Client: The target is an HTH hxlR-type domain-containing protein from Pseudomonadota: MESQKITTIDLGKARRWYLDACGTALAMDLVGERWTLLIARELLLGPRRFGEIRGALEGLSANILTQRLEGMEKAGILRRRTLPSPTNAQVYELTKWGRALEEPIFALSRWAAGSPAHDVTLPLSNGAFMLSLRTMMDGAADPDFAPDLGFRIGGEPFRAQIVNGMLEIERRDPEGADVIFAGEPTNLAATFYGRDPLIESMREGRVTVTGDIVLGQRFVDLFALPVFSND

The starting nanobody, numbered sequentially, is: QVQLVESGGGMVQPGGSLRLSCAASGFIFLNHLMSWVRRAPGKGPEWVSDISRQKGSGYYADSVKGRFTISRDNAKNTLYLQMNSLKPEDTALYYCVKGSGEYGTGSDSWGQGTQVTVSS

Modelled complex:
């Protein structure tokens, strides 16, 4: 048996690494390579340029990113698109099917967040920080607590609102929000998830808050690191 | 099974004080925002106060601000509401409510309530 030719499976021409009919094995074929799910995560809030994806993922080489994007495109997870004039930049964008990776990614994140290995002091991208707010926000506060939230993270603008107990996030101008948080993602994470009180982060210049600071503190109080339990 | 058991309700004259307690079990208490919600006769539920997870920051409805104090003892898995300067308008069934948690994967859980009656 000199060669067993594994032809392209059905749609997308993805390689098949596993001889297993289970959907988990197929998922591993499609997104199981290192970096692939993190690249998908970076695209969850909209299209990104090659350099923006690479810059968000510390340690990702250009050659590896090229290989992952090519495989993801062939699998039908994302597509390349040229932005209209005058920009004309090439961007990568999740397909409708690729965007459906949002819930599996968040499910893995929720499961992994219970690990004692979870270290919120490690670097994270601007988009990763914003997405973490969606997964980590405690629900069931005052039902009338519906702040209009702004973020300026490393120069990237975001706007967020609590809708039906869920945090809705857009890359949009935060100007005019009830409260605007500004800072680097690691400083914001230390405030939201770590032990840095908001007022201390502001005093030290690590986080800037404009607008309603009392409302901002109330929003920050919806977040904390989970306590690990083996019960 | 999540269990929330309120106690400490009763009858009190206007201007009086009561302390409500809520014994919690079946979940990791310190991972959850906890709330007090009340239902006056013939009325829908009214949020009274909540308290953040591990830091214990309390937030209050305008109608009770300055008179009520929410607190939690994470070592005893117990939520408290100290109610001072009570008014007839505070008459209600008071419920302890557990938030869904840091991941939003469950629904809120409610206790059976403890009755507070403020009358002369």

Consultant: All structures and binding effects here come from computation, not measurement.

Client: The first step changes serine 57 to aspartate in CDR2. The serine hydrogen-bonds to target Asp221. Is the predicted effect on affinity enhancing, neutral or detrimental?

Consultant: Detrimental, so the starting design remains the incumbent. No reliable pose emerges, but the new carboxylate plausibly repels Asp221.

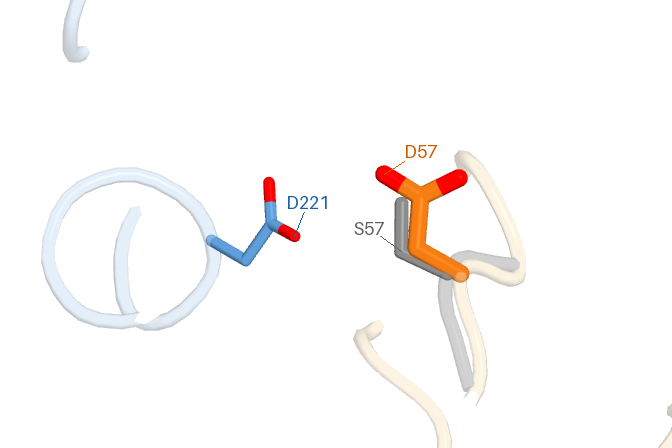
Serine 57 to aspartate is overlaid on the earlier pose near target Asp221, with the old side chain gray, the new orange and target residues blue. These views use one predicted model apiece and draw its polar contacts as dashes; a bond that most other predictions lack is treated as absent in the text.

Client: Next come asparagine 31 to leucine in CDR1 and serine 52 to methionine in CDR2. Asn31 rests against target Pro226 and Val227, hydrogen-bonding to the latter's backbone, while Ser52 touches target Asp221. Is this a downgrade?

Consultant: Yes, a predicted downgrade, with no dependable placement. Leucine's side chain cannot hydrogen-bond and methionine may be too long, but their effects cannot be separated.

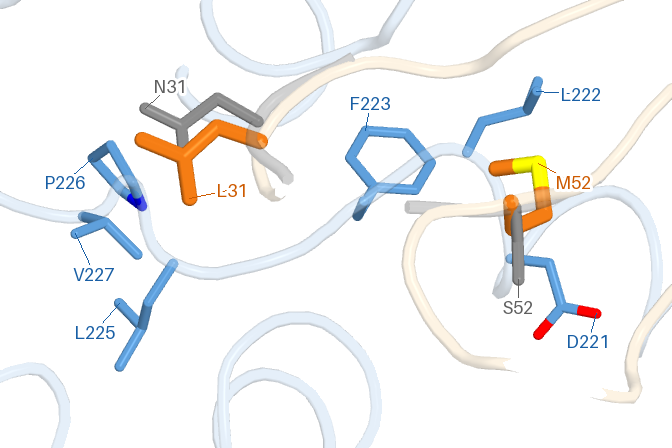
Asparagine 31 to leucine and serine 52 to methionine are overlaid on the earlier pose near target Asp221, Pro226 and Val227.

Client: At that same contact with target Asp221, does serine 52 to lysine help or hurt?

Consultant: It hurts predicted binding, and the pose is uncertain. Lysine's charge complements Asp221, so its length may be the problem.

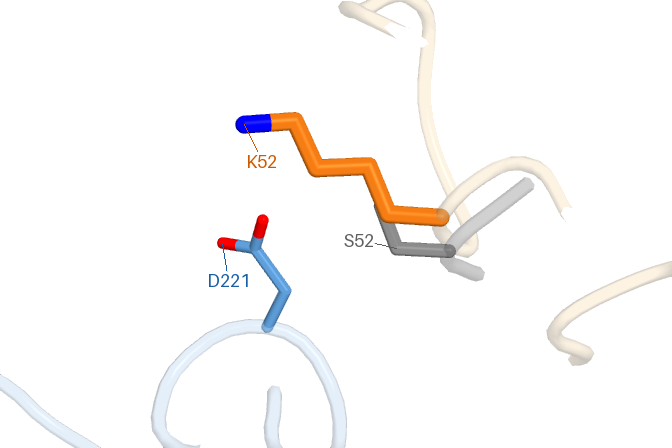
Serine 52 to lysine is shown with target Asp221.

Client: Take serine 52 to glycine with glycine 101 to methionine in CDR3. Ser52 meets target Asp221, and Gly101's backbone hydrogen-bonds to target Asp138. Is the interaction likely to suffer?

Consultant: Yes, it is expected to, and the contacts are unresolved. Glycine might loosen CDR2, or methionine might crowd CDR3.

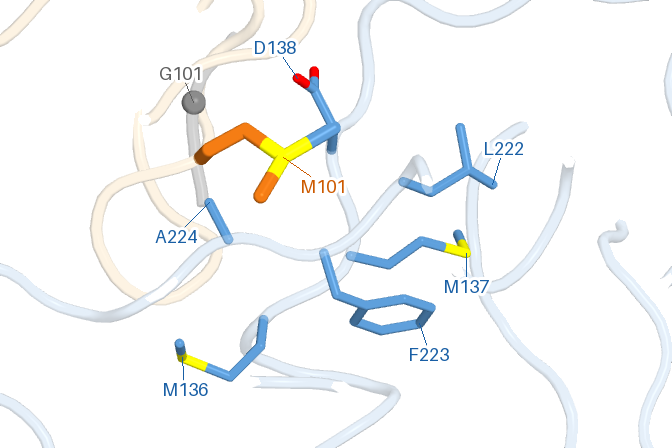
Glycine 101 to methionine is shown with target Met136, Met137 and Asp138.

Client: Does glycine 101 to tyrosine alone, at that backbone bond to target Asp138, improve affinity?

Consultant: No, predicted affinity drops, without a trustworthy pose. Both variants with bulk here fare worse, suggesting that the loop needs glycine's small size or flexibility.

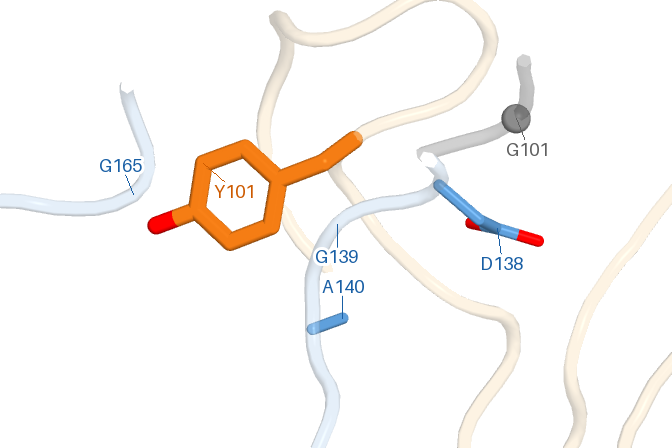
Glycine 101 to tyrosine is overlaid on the earlier pose near target Asp138, Gly139 and Ala140.

Client: CDR2's Tyr59 lies against target Arg218 and Asp221 and hydrogen-bonds to the latter. How would you classify tyrosine 59 to aspartate?

Consultant: As detrimental in the prediction. Its placement is unclear, but aspartate probably sacrifices the ring's packing and brings a like charge toward Asp221.

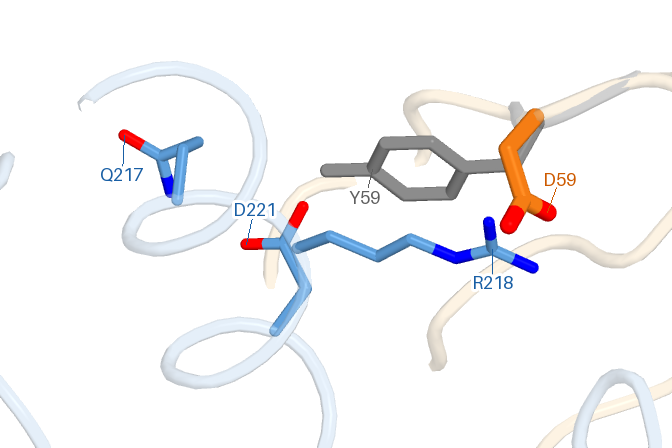
Tyrosine 59 to aspartate is overlaid on the earlier pose near target Gln217, Arg218 and Asp221.

Client: Is serine 52 to proline, again at the contact with target Asp221, a downgrade from the incumbent?

Consultant: No, a predicted upgrade, and it becomes the incumbent. Pro52 keeps that contact, although binder Ser57 loses its hydrogen bond to Asp221. The contacts don't explain the gain; perhaps the compact ring steadies CDR2.

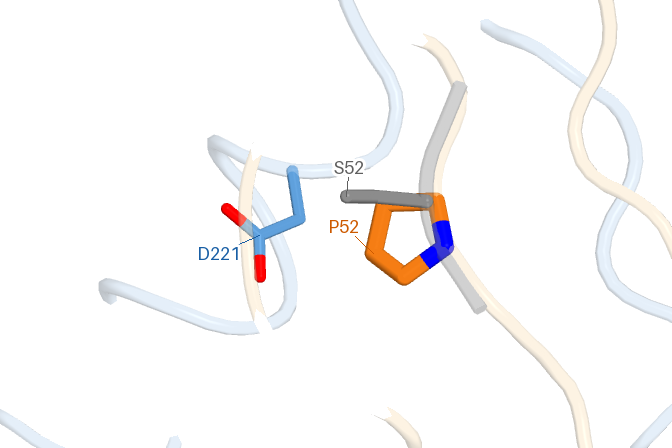
Serine 52 to proline is shown with target Asp221.

Client: This step pairs histidine 32 to tyrosine in CDR1 with serine 57 to asparagine. The old residues only graze target Asp138 and Asp221, respectively. Does it help or hurt?

Consultant: Neither, as modelled, so the incumbent stays. Both new residues remain peripheral, which may explain the tolerance. Binder Glu102 gains a salt bridge to target Arg110 without evident net benefit.

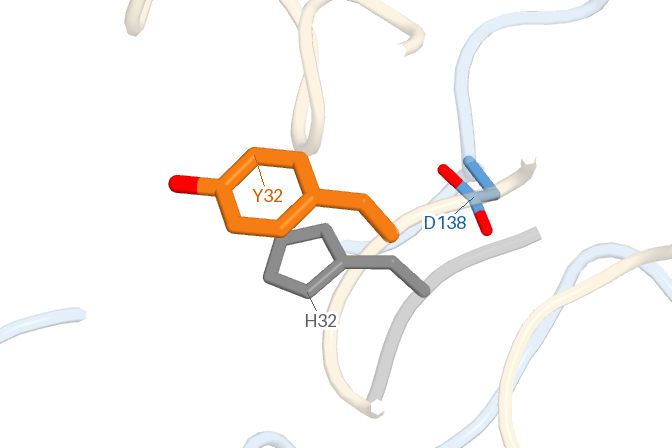
Histidine 32 to tyrosine is shown with target Asp138.

Client: Is serine 57 to asparagine alone, at that glancing contact with target Asp221, likely to hurt?

Consultant: No, the predicted interaction stays about the same, and the incumbent keeps Ser57. Asparagine also just brushes Asp221. A neutral polar residue seems acceptable here, unlike the earlier aspartate.

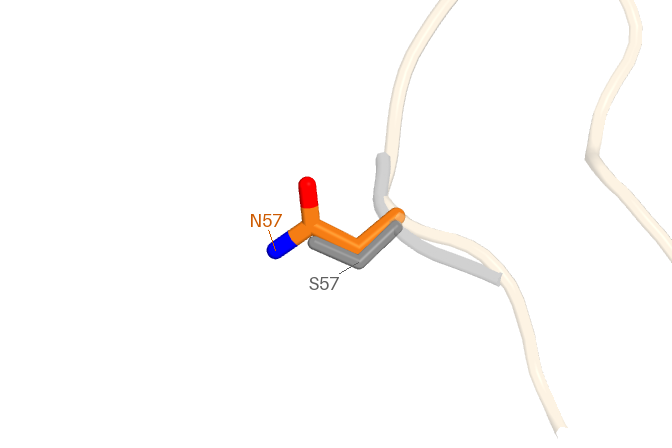
Serine 57 to asparagine is shown with no target residue near enough to draw.

Client: Consider tyrosine 59 to lysine with tyrosine 103 to aspartate in CDR3. Tyr59 engages target Arg218 and Asp221, and Tyr103 leans on target Arg110. Does affinity improve?

Consultant: No, computed affinity falls sharply, and no convincing pose remains. Losing two aromatic surfaces is a plausible cause, though each replacement's share is unknown.

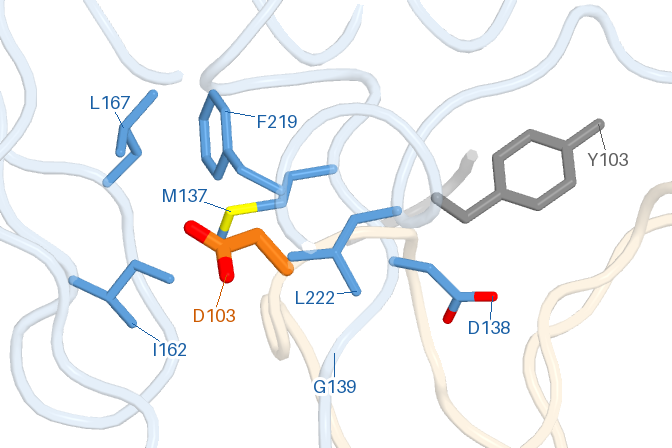
Tyrosine 103 to aspartate is overlaid on the earlier pose, with target Met137, Asp138 and Leu222.

Client: Now take leucine 33 to arginine in CDR1 and arginine 53 to tyrosine in CDR2. Leu33 touches target Asp138 and makes a backbone hydrogen bond to it. Arg53 hydrogen-bonds to the backbones of target Met136, Leu222 and Ala224, and rests on Ala224. Enhancing, neutral or detrimental?

Consultant: Detrimental to predicted binding, with the geometry unsettled. Arginine may fit poorly at 33, or the rigid ring may not suit the space around 53.

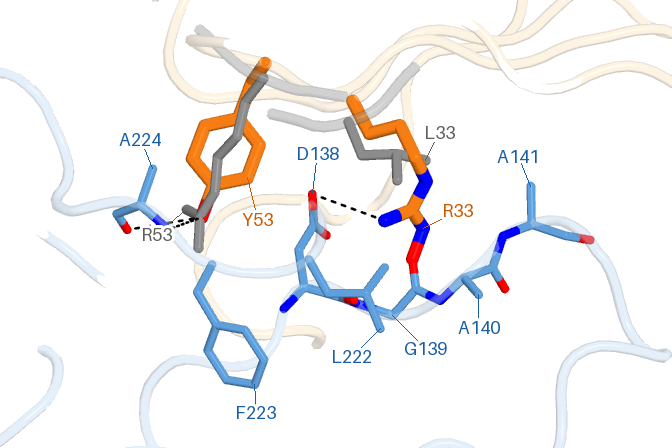
Leucine 33 to arginine and arginine 53 to tyrosine are shown with target Asp138, Leu222 and Ala224.

Client: What about leucine 33 to tyrosine with tyrosine 59 to glutamate? Leu33 contacts target Asp138, and Tyr59 contacts target Arg218 and Asp221. Should that count as a downgrade?

Consultant: Yes, a large predicted one, lacking a credible pose. Crowding at 33 or repulsion from Asp221 could contribute. Every variant so far that puts a charge at 59 fares worse.

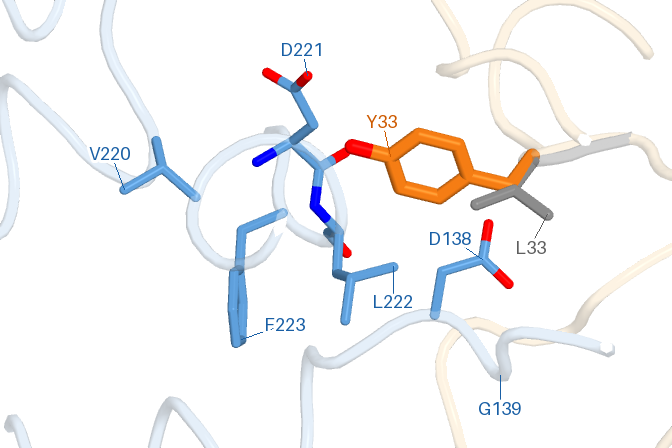
Leucine 33 to tyrosine is overlaid on the earlier pose, with target Asp138, Gly139 and Asp221.

Client: Next are proline 52 to serine and, in CDR3, aspartate 108 to asparagine. Pro52 touches target Asp221, while Asp108 has no consistent target contact. Do they help or hurt?

Consultant: They help predicted binding greatly, and both carry forward. Ser52 still meets Asp221, Asn108 skims target Gly139, Ala140 and Ala141, and binder Tyr103 gains a backbone-to-backbone hydrogen bond with target Thr135.

This incumbent differs from the start only at 108, so asparagine accounts for its advantage over that design. Removing a negative charge near the target loop bearing Asp138 and Asp142 may let CDR3 settle better. Proline together with Asn108 is untested.

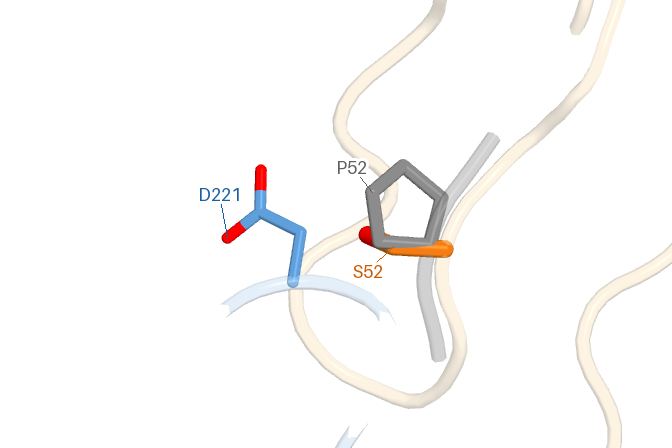
Proline 52 to serine is shown with target Asp221.

Client: Take arginine 53 to isoleucine with glutamate 102 to tyrosine in CDR3. Arg53 now hydrogen-bonds to the backbones of target Met136 and Leu222, touches target Asp138, Phe223 and Ala224, and forms a salt bridge with Asp138. Glu102 lies against target Met136 and Pro226. Does affinity improve?

Consultant: Yes, predicted affinity improves, making this the incumbent. Ile53 gives up the polar bonds but nestles against target Asp138, Leu222, Phe223 and Ala224. Tyr102 keeps glutamate's partners and adds target Phe228. Better coverage of this largely nonpolar patch may outweigh the lost bonds, though neither replacement can be credited alone.

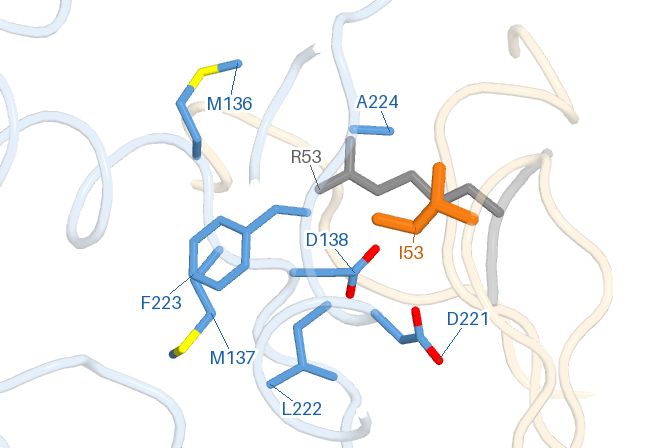
Arginine 53 to isoleucine is shown with target Asp138, Leu222, Phe223 and Ala224.

Client: Which design is best overall?

Consultant: This last one, with Ile53, Tyr102 and Asn108, is predicted to bind far better than the start: QVQLVESGGGMVQPGGSLRLSCAASGFIFLNHLMSWVRRAPGKGPEWVSDISIQKGSGYYADSVKGRFTISRDNAKNTLYLQMNSLKPEDTALYYCVKGSGYYGTGSNSWGQGTQVTVSS

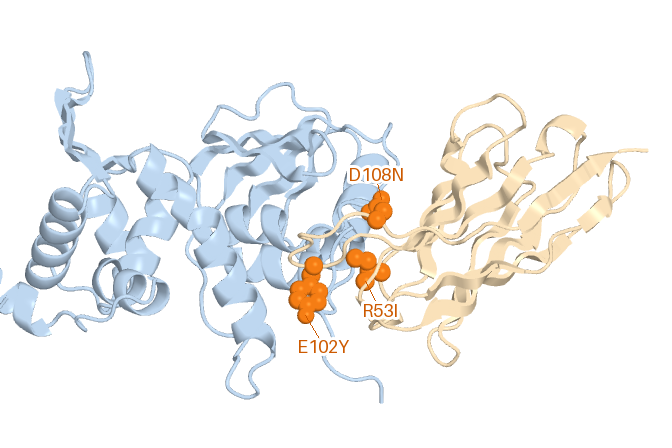
The final complex shows the target in pale blue and the binder in pale orange, with side chains that differ from the start as orange spheres.

Client: What does this target want from a binder?

Consultant: The predictions favor nonpolar packing surrounded by hydrogen bonds. Binder Ile53 and Tyr102 together supply aliphatic and aromatic surface against target Met136 and the stretch from Leu222 to Phe228. Binder Tyr103 lays another ring against target Ser109, Arg110, Thr135 and Met136.

The binder's amides Asn31 and Gln54 hydrogen-bond to the target backbone at Val227 and Leu225, while the backbones of binder Leu33, Ser100 and Gly101 hold target Asp138. Binder Tyr59 spans target Arg218 and Asp221, and binder Asp50 pairs with that arginine.

The predictions also favor neutral asparagine over aspartate at binder position 108, a compact serine or proline at 52, and glycine at 101. They argue against aspartate at 57, charged replacements at 59 and long side chains at 52 or 101. Larger residues at 33 also look risky, though that evidence comes only from paired replacements.